The target was a DUF2249 domain-containing protein from Xanthomonadaceae, or possibly a single domain of it.

Target sequence: MRIRLDLRHLPPPEPMERILDALSTLAPGQWLDASTPMRPLPLWSLLGRDGFAWRLLEDAPGHARMAIWQRGDAAASVSVEASAPP

Starting binder, a 121-residue nanobody (VHH): QVQLVESGGGLVQAGGSLRLSCAASGFTRNIIYYHWYRQAPGKEREWVAAIDLIEGETHYADSVKGRFTISRDNAKNTVYLQMNSLKPEDTAVYYCNVFAIISIGRREHYWGQGTQVTVSA

The site included a helical surface of the target, where nonpolar M16, L20, L23 and L46 lay among polar E17, D21, S24, R49 and D50, with F52 on a strand. It continued over the loop prolines P11, P12 and P13 and the stretch from M38 to P42. The nanobody met the helical surface mainly with CDR3, and the rest largely with CDR1, CDR2 and framework W47.

No binder here was made or assayed; all structures and outcomes were computed. Numbering is sequential along each chain and follows no antibody scheme. Each round changed the binder and compared it with the reference, the leading design at that point.

## Round 1: E57R/I104V

E57 in CDR2 lay against target L41, while I104 in CDR3 contacted target L23, S24, L46, D50 and F52. Predicted affinity increased, and this design became the reference. R57 reached target M38, and V104 sat against target L20, L23, D50 and F52, retaining a backbone hydrogen bond to D50. Valine evidently suited this largely nonpolar patch, though neither change could be credited separately.

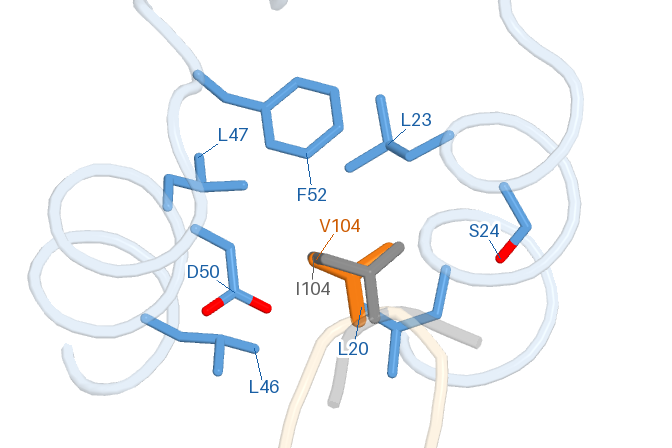
I104V with target L20, L23, S24, L46, D50 and F52; in the close-ups, old side chains are gray, new ones orange and target residues blue. Only one of the repeated predictions is pictured each time, with dashes for its possible hydrogen bonds; some don't hold up in repeat predictions, and the text doesn't count them.

## Round 2: R107Y

R107 in CDR3 touched target L20, formed a salt bridge with D21 and hydrogen-bonded to the E17 backbone. The change was predicted to stabilize the complex and was carried forward. Y107 rested against target E17, L20 and D21 and hydrogen-bonded to D21. The ring probably covered the helix more broadly while its hydroxyl preserved a polar link.

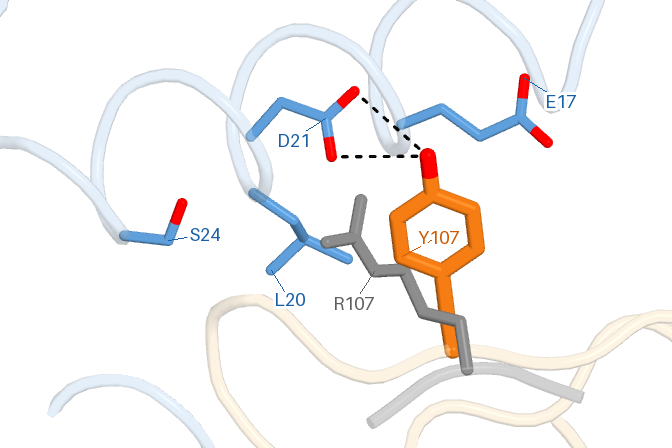
R107Y beside target E17, L20, D21 and S24.

## Round 3: I101T

I101 in CDR3 contacted target M16, L20 and L46. The variant was a poorer predicted binder and was dropped. T101 only grazed L20 and L46, suggesting that a small, hydroxyl-bearing side chain was a weak match for these hydrophobic neighbors.

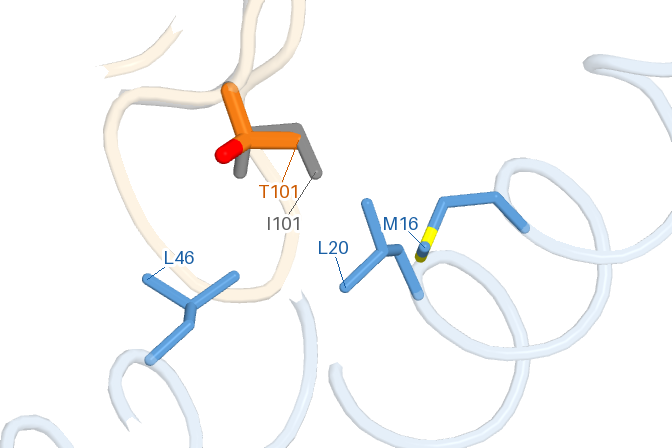
I101T with target M16, L20 and L46.

## Round 4: V104Y

In the reference, V104 nestled against target L23, S24, L46, D50 and F52, with its backbone bonded to D50. Predicted affinity decreased sharply, and valine stayed. Y104 kept contact only with D50 and F52, and both its backbone hydrogen bond and that from binder I102 to target R49 disappeared. The ring was probably too large to let the loop seat.

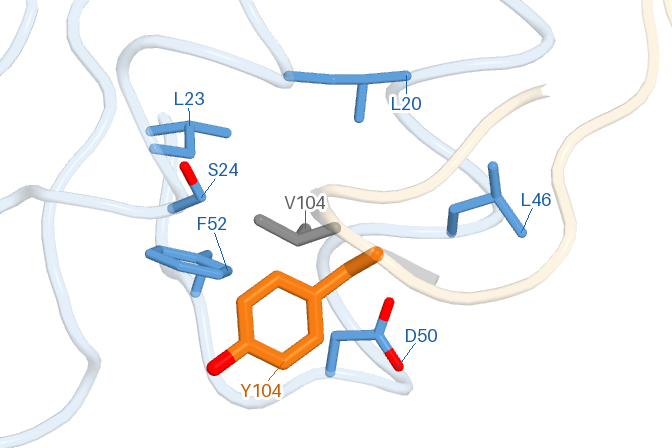
V104Y with target L20, L23, S24, L46, D50 and F52.

## Round 5: I54Y/I102D/V104R

I54 in CDR2 touched target L41 and P42, the I102 backbone bonded to target R49, and V104 occupied the patch around target L23 and F52. The calculation disfavored the combination, leaving the reference unchanged. Y54 retained only P42, while D102 and R104 merely brushed R49 and D50 respectively. Opposite charges thus yielded no salt bridges, and both backbone bonds were lost. The individual effects could not be separated.

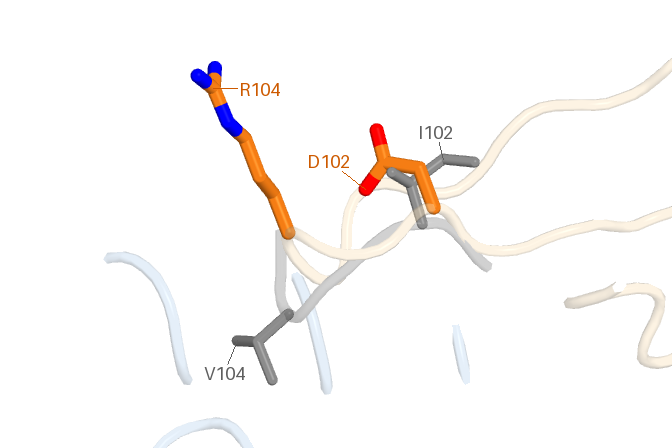
V104R and I102D, with the old binder superimposed on the new pose.

## Round 6: E55D/I102F

E55 in CDR2 leaned on target L41, and I102 held target R49 through its backbone. Predicted affinity was essentially unchanged, so the reference stood. D55 and F102 preserved those same interactions. A backbone hydrogen bond can survive a side-chain swap, which may explain the tolerance at 102.

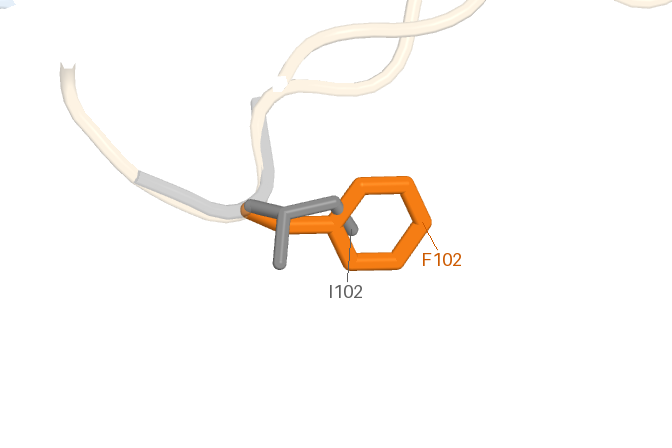
Close-up of I102F.

## Round 7: I54E/E55N/I101V

I54 contacted target L41 and P42, E55 touched L41, and I101 met target M16, L20 and L46. The calculation showed no real preference, and the changes were not kept. E54 and N55 made only glancing contacts, while V101 held both leucines without M16. Unlike threonine, valine is entirely nonpolar, which probably helped it stay against them.

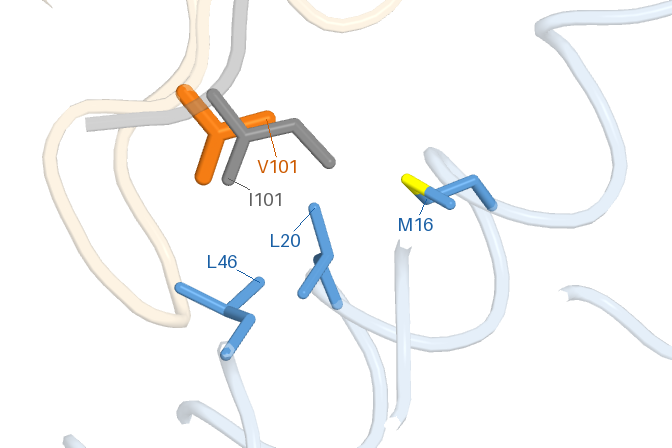
I101V near target M16, L20 and L46.

## Round 8: F99L/Y107L

F99 in CDR3 lay across target P13, M16 and E17, and Y107 covered target E17, L20 and D21. The pair was predicted to diminish binding severely and was rejected. The modelled arrangement was too uncertain for contacts to be assigned. Losing both rings may have deprived CDR3 of support, but the share of each was unknown.

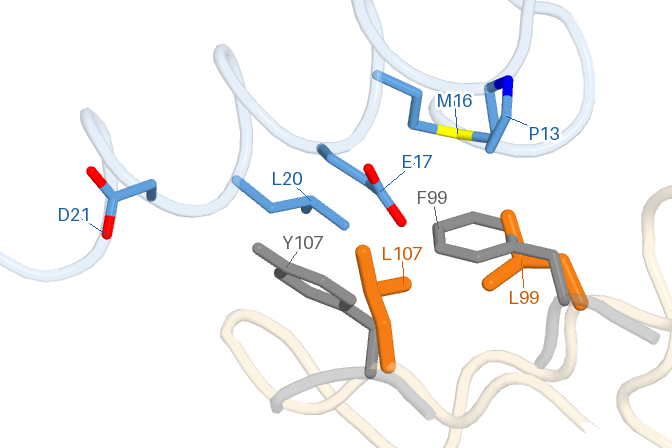
Y107L and F99L with target P13, M16, E17, L20 and D21.

## Round 9: Y107I

Here Y107, with its hydrogen bond to target D21, was replaced alone. The result was a far poorer predicted binder, and tyrosine remained. Again no reliable binding geometry emerged. Arginine and tyrosine could both reach and donate a hydrogen bond to D21, whereas leucine and isoleucine could not, so hydrophobicity alone seemed insufficient here.

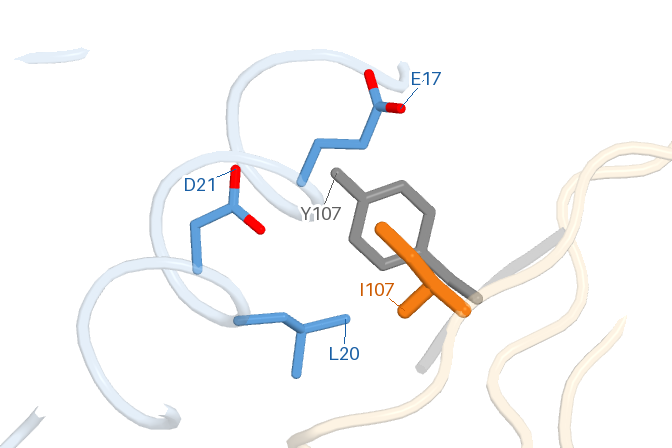
Y107I alongside target E17, L20 and D21.

## Round 10: H35W

H35 in CDR1 touched target P13. The change was predicted to destabilize the complex and was discarded. W35 reached both P12 and P13, but binder Y33 lost those prolines and binder W47 lost target P11. The larger ring apparently gained its contact at its neighbors' expense.

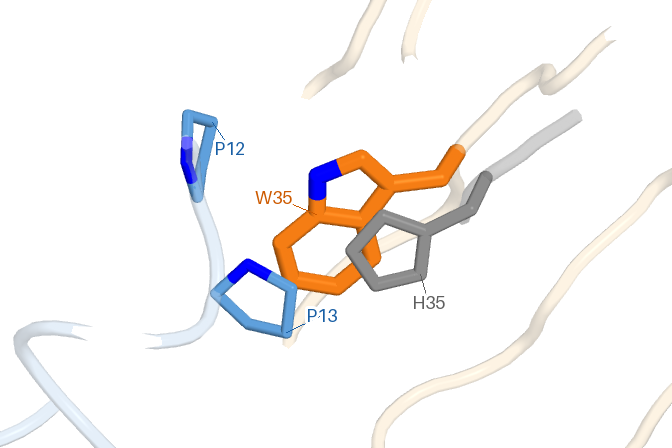
H35W with target P12 and P13.

## Round 11: H59M

H59 in CDR2 sat against target P12 and M38. Predicted binding held about level, and the reference was retained. M59 had the same partners, while binder Y33 shifted from target P12 and P13 to M16 and P42. Either side chain seemed able to cover this nonpolar spot.

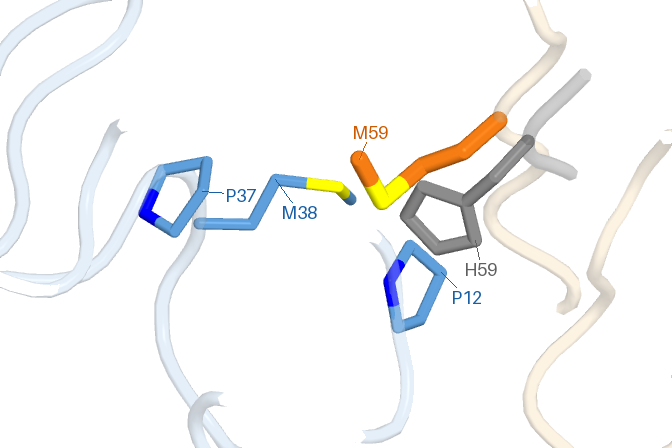
H59M near target P12, P37 and M38.

## Round 12: I32V/L53A/I101V

I32 in CDR1 touched target P42, L53 in CDR2 had no consistent partner, and I101 contacted target M16, L20 and L46. The calculation favored this set, which became the reference. V32 kept P42, A53 stayed clear of the target, and V101 kept the two leucines. With no contacts added, the interface offered no clear explanation for the gain.

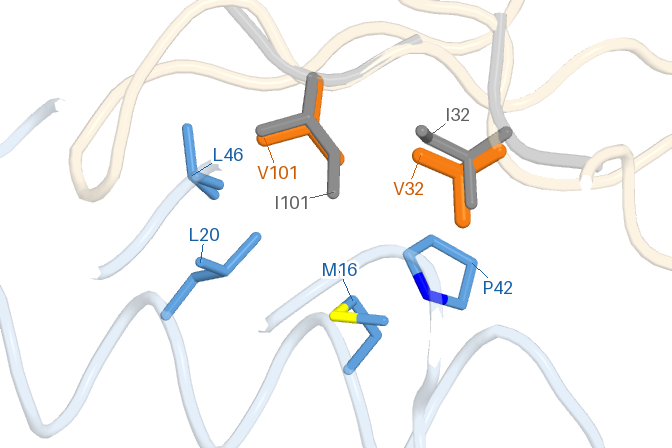
I101V and I32V with target M16, L20, P42 and L46.

## Round 13: F99L

F99, spanning target P13, M16 and E17, was now changed by itself. Predicted affinity decreased, so phenylalanine was kept. L99 touched only P13, although binder Y33 picked up target M16. The broad ring probably bridged the target's loop and helix in a way leucine could not.

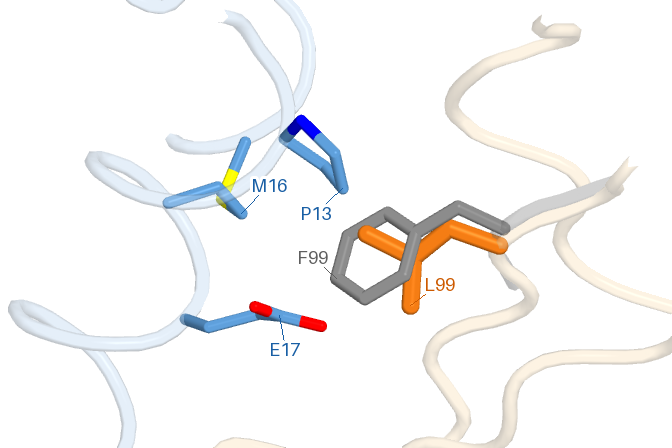
F99L beside target P13, M16 and E17.

## Round 14: H59M/V104K

H59 contacted target P12 and M38, and V104 filled the patch formed by target L23, S24, L46, D50 and F52. These changes were predicted to destabilize the complex greatly and were set aside. M59 kept its partners, but K104 retained only D50, including the backbone bond. Since H59M had been neutral earlier, the likely cause was a long, charged side chain at a largely nonpolar site.

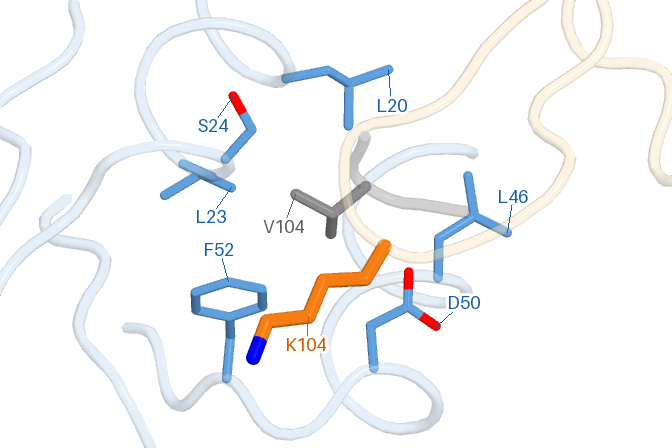
V104K with target L20, L23, S24, L46, D50 and F52.

## Round 15: V104T

V104, lying against target L23, L46, F52 and their polar neighbors, was exchanged for a residue of similar shape. The calculation disfavored the swap, and it was not adopted. T104 touched target L20, L23, D50 and F52 and added a hydrogen bond to D50, but lost S24 and L46. That bond presumably did not repay the cost of placing a hydroxyl among hydrophobic groups.

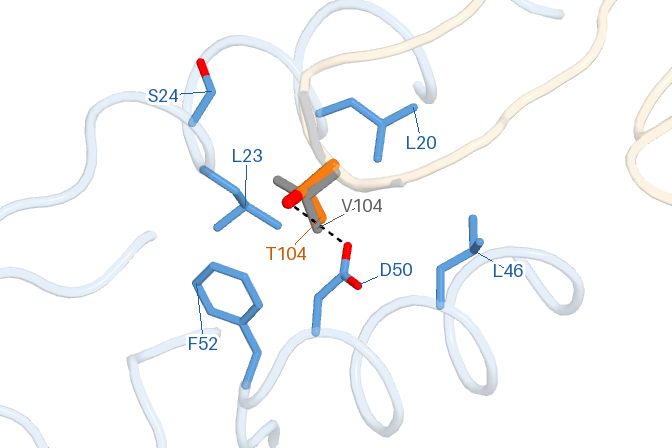
V104T among target L20, L23, S24, L46, D50 and F52.

## Round 16: D52E

Binder D52 in CDR2 had no persistent target contact in the reference. Lengthening it was predicted to boost binding, and the variant became the reference. E52 only skimmed target P42, which binder I54 ceased to touch. These contacts did not account for the improvement.

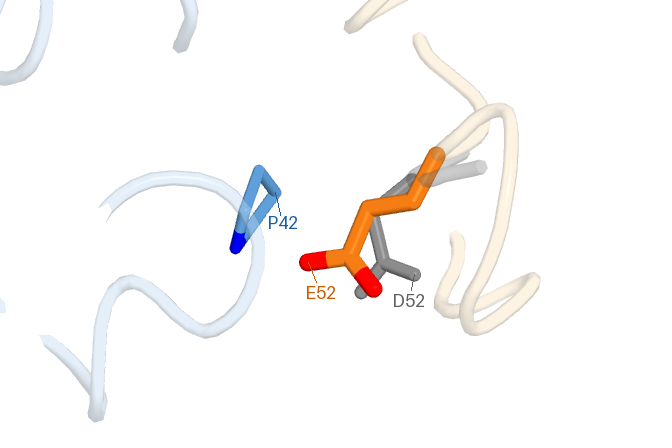
D52E near target P42.

## Round 17: E55F/H59M

E55 rested on target L41, and H59 on target P12 and M38. The pair gave a better predicted binder and was carried forward. F55 covered both L41 and P42, while M59 kept the histidine's partners. An aromatic ring plausibly suited that nonpolar surface better than a carboxylate. The neutral result for H59M pointed toward E55F, although E55F was never tried alone.

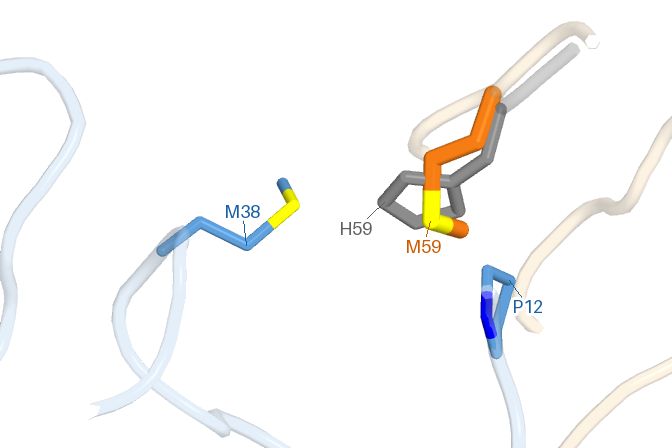
H59M against target P12 and M38.

## Round 18: F55W/R57Y/Y107R

F55 contacted target L41 and P42, R57 touched target M38 and L41 and bonded to the R39 backbone, and Y107 covered target E17, L20 and D21. Predicted affinity decreased steeply, and the reference stayed. W55 lost P42, Y57 lost the hydrogen bond, and R107 regained its original interactions, including the D21 salt bridge. Reversing round 2 probably contributed, but the CDR2 changes may have as well.

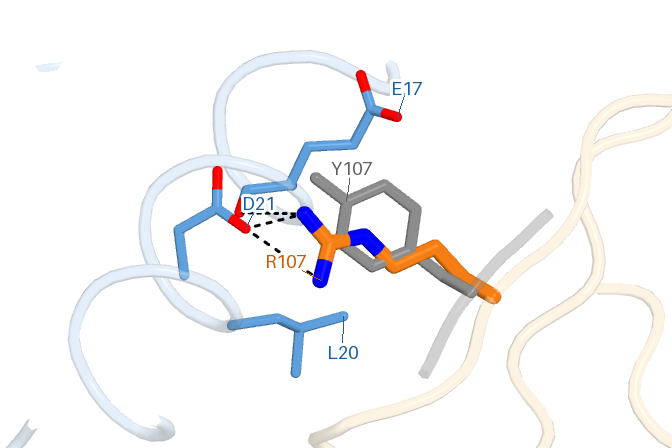
Y107R with target E17, L20 and D21.

## The resulting design

The best design overall came from round 17 and carried I32V/D52E/L53A/E55F/E57R/H59M/I101V/I104V/R107Y. It was a far better predicted binder than the starting nanobody, with a confidently modelled interface.

Final sequence: QVQLVESGGGLVQAGGSLRLSCAASGFTRNIVYYHWYRQAPGKEREWVAAIEAIFGRTMYADSVKGRFTISRDNAKNTVYLQMNSLKPEDTAVYYCNVFAVISVGRYEHYWGQGTQVTVSA

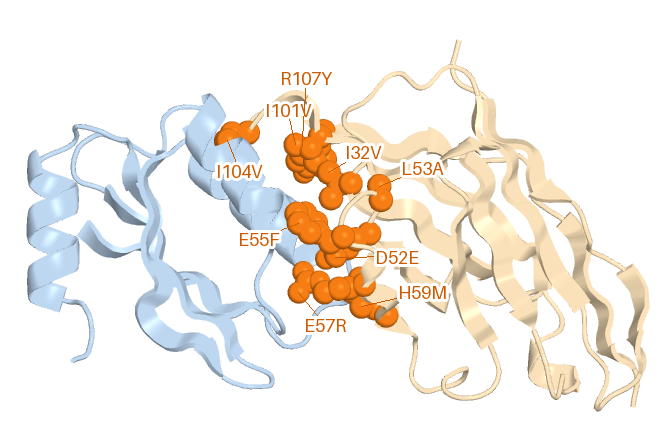
The final complex, with the target pale blue, the binder pale orange and side chains that differ from the start as orange spheres.

## What the predictions favored

CDR3 carried the interface along the target's helices. The predictions favored a compact hydrophobic residue at binder position 104, against target L23, L46 and F52, and valine or isoleucine at 101, against target L20 and L46. They preferred phenylalanine at 99 and tyrosine at 107, where a ring combined surface coverage with a hydrogen bond to target D21. Backbone bonds from binder 102 and 104 to target R49 and D50 accompanied every favored design.

Around the target's loops, binder Y33, H35 and W47 covered the prolines P11 to P13. The favored CDR2 had glutamate at 52, phenylalanine at 55 over target L41 and P42, and arginine at 57 bonded to the target R39 backbone, though the latter two were not isolated. Position 59 accepted histidine or methionine.

The calculations argued against bulky or charged residues at 104, threonine at 101 or 104, aliphatic residues at 107, leucine at 99 and tryptophan at 35. An added hydrogen bond or a nearby opposite charge did not by itself improve predicted binding when nonpolar contact was lost.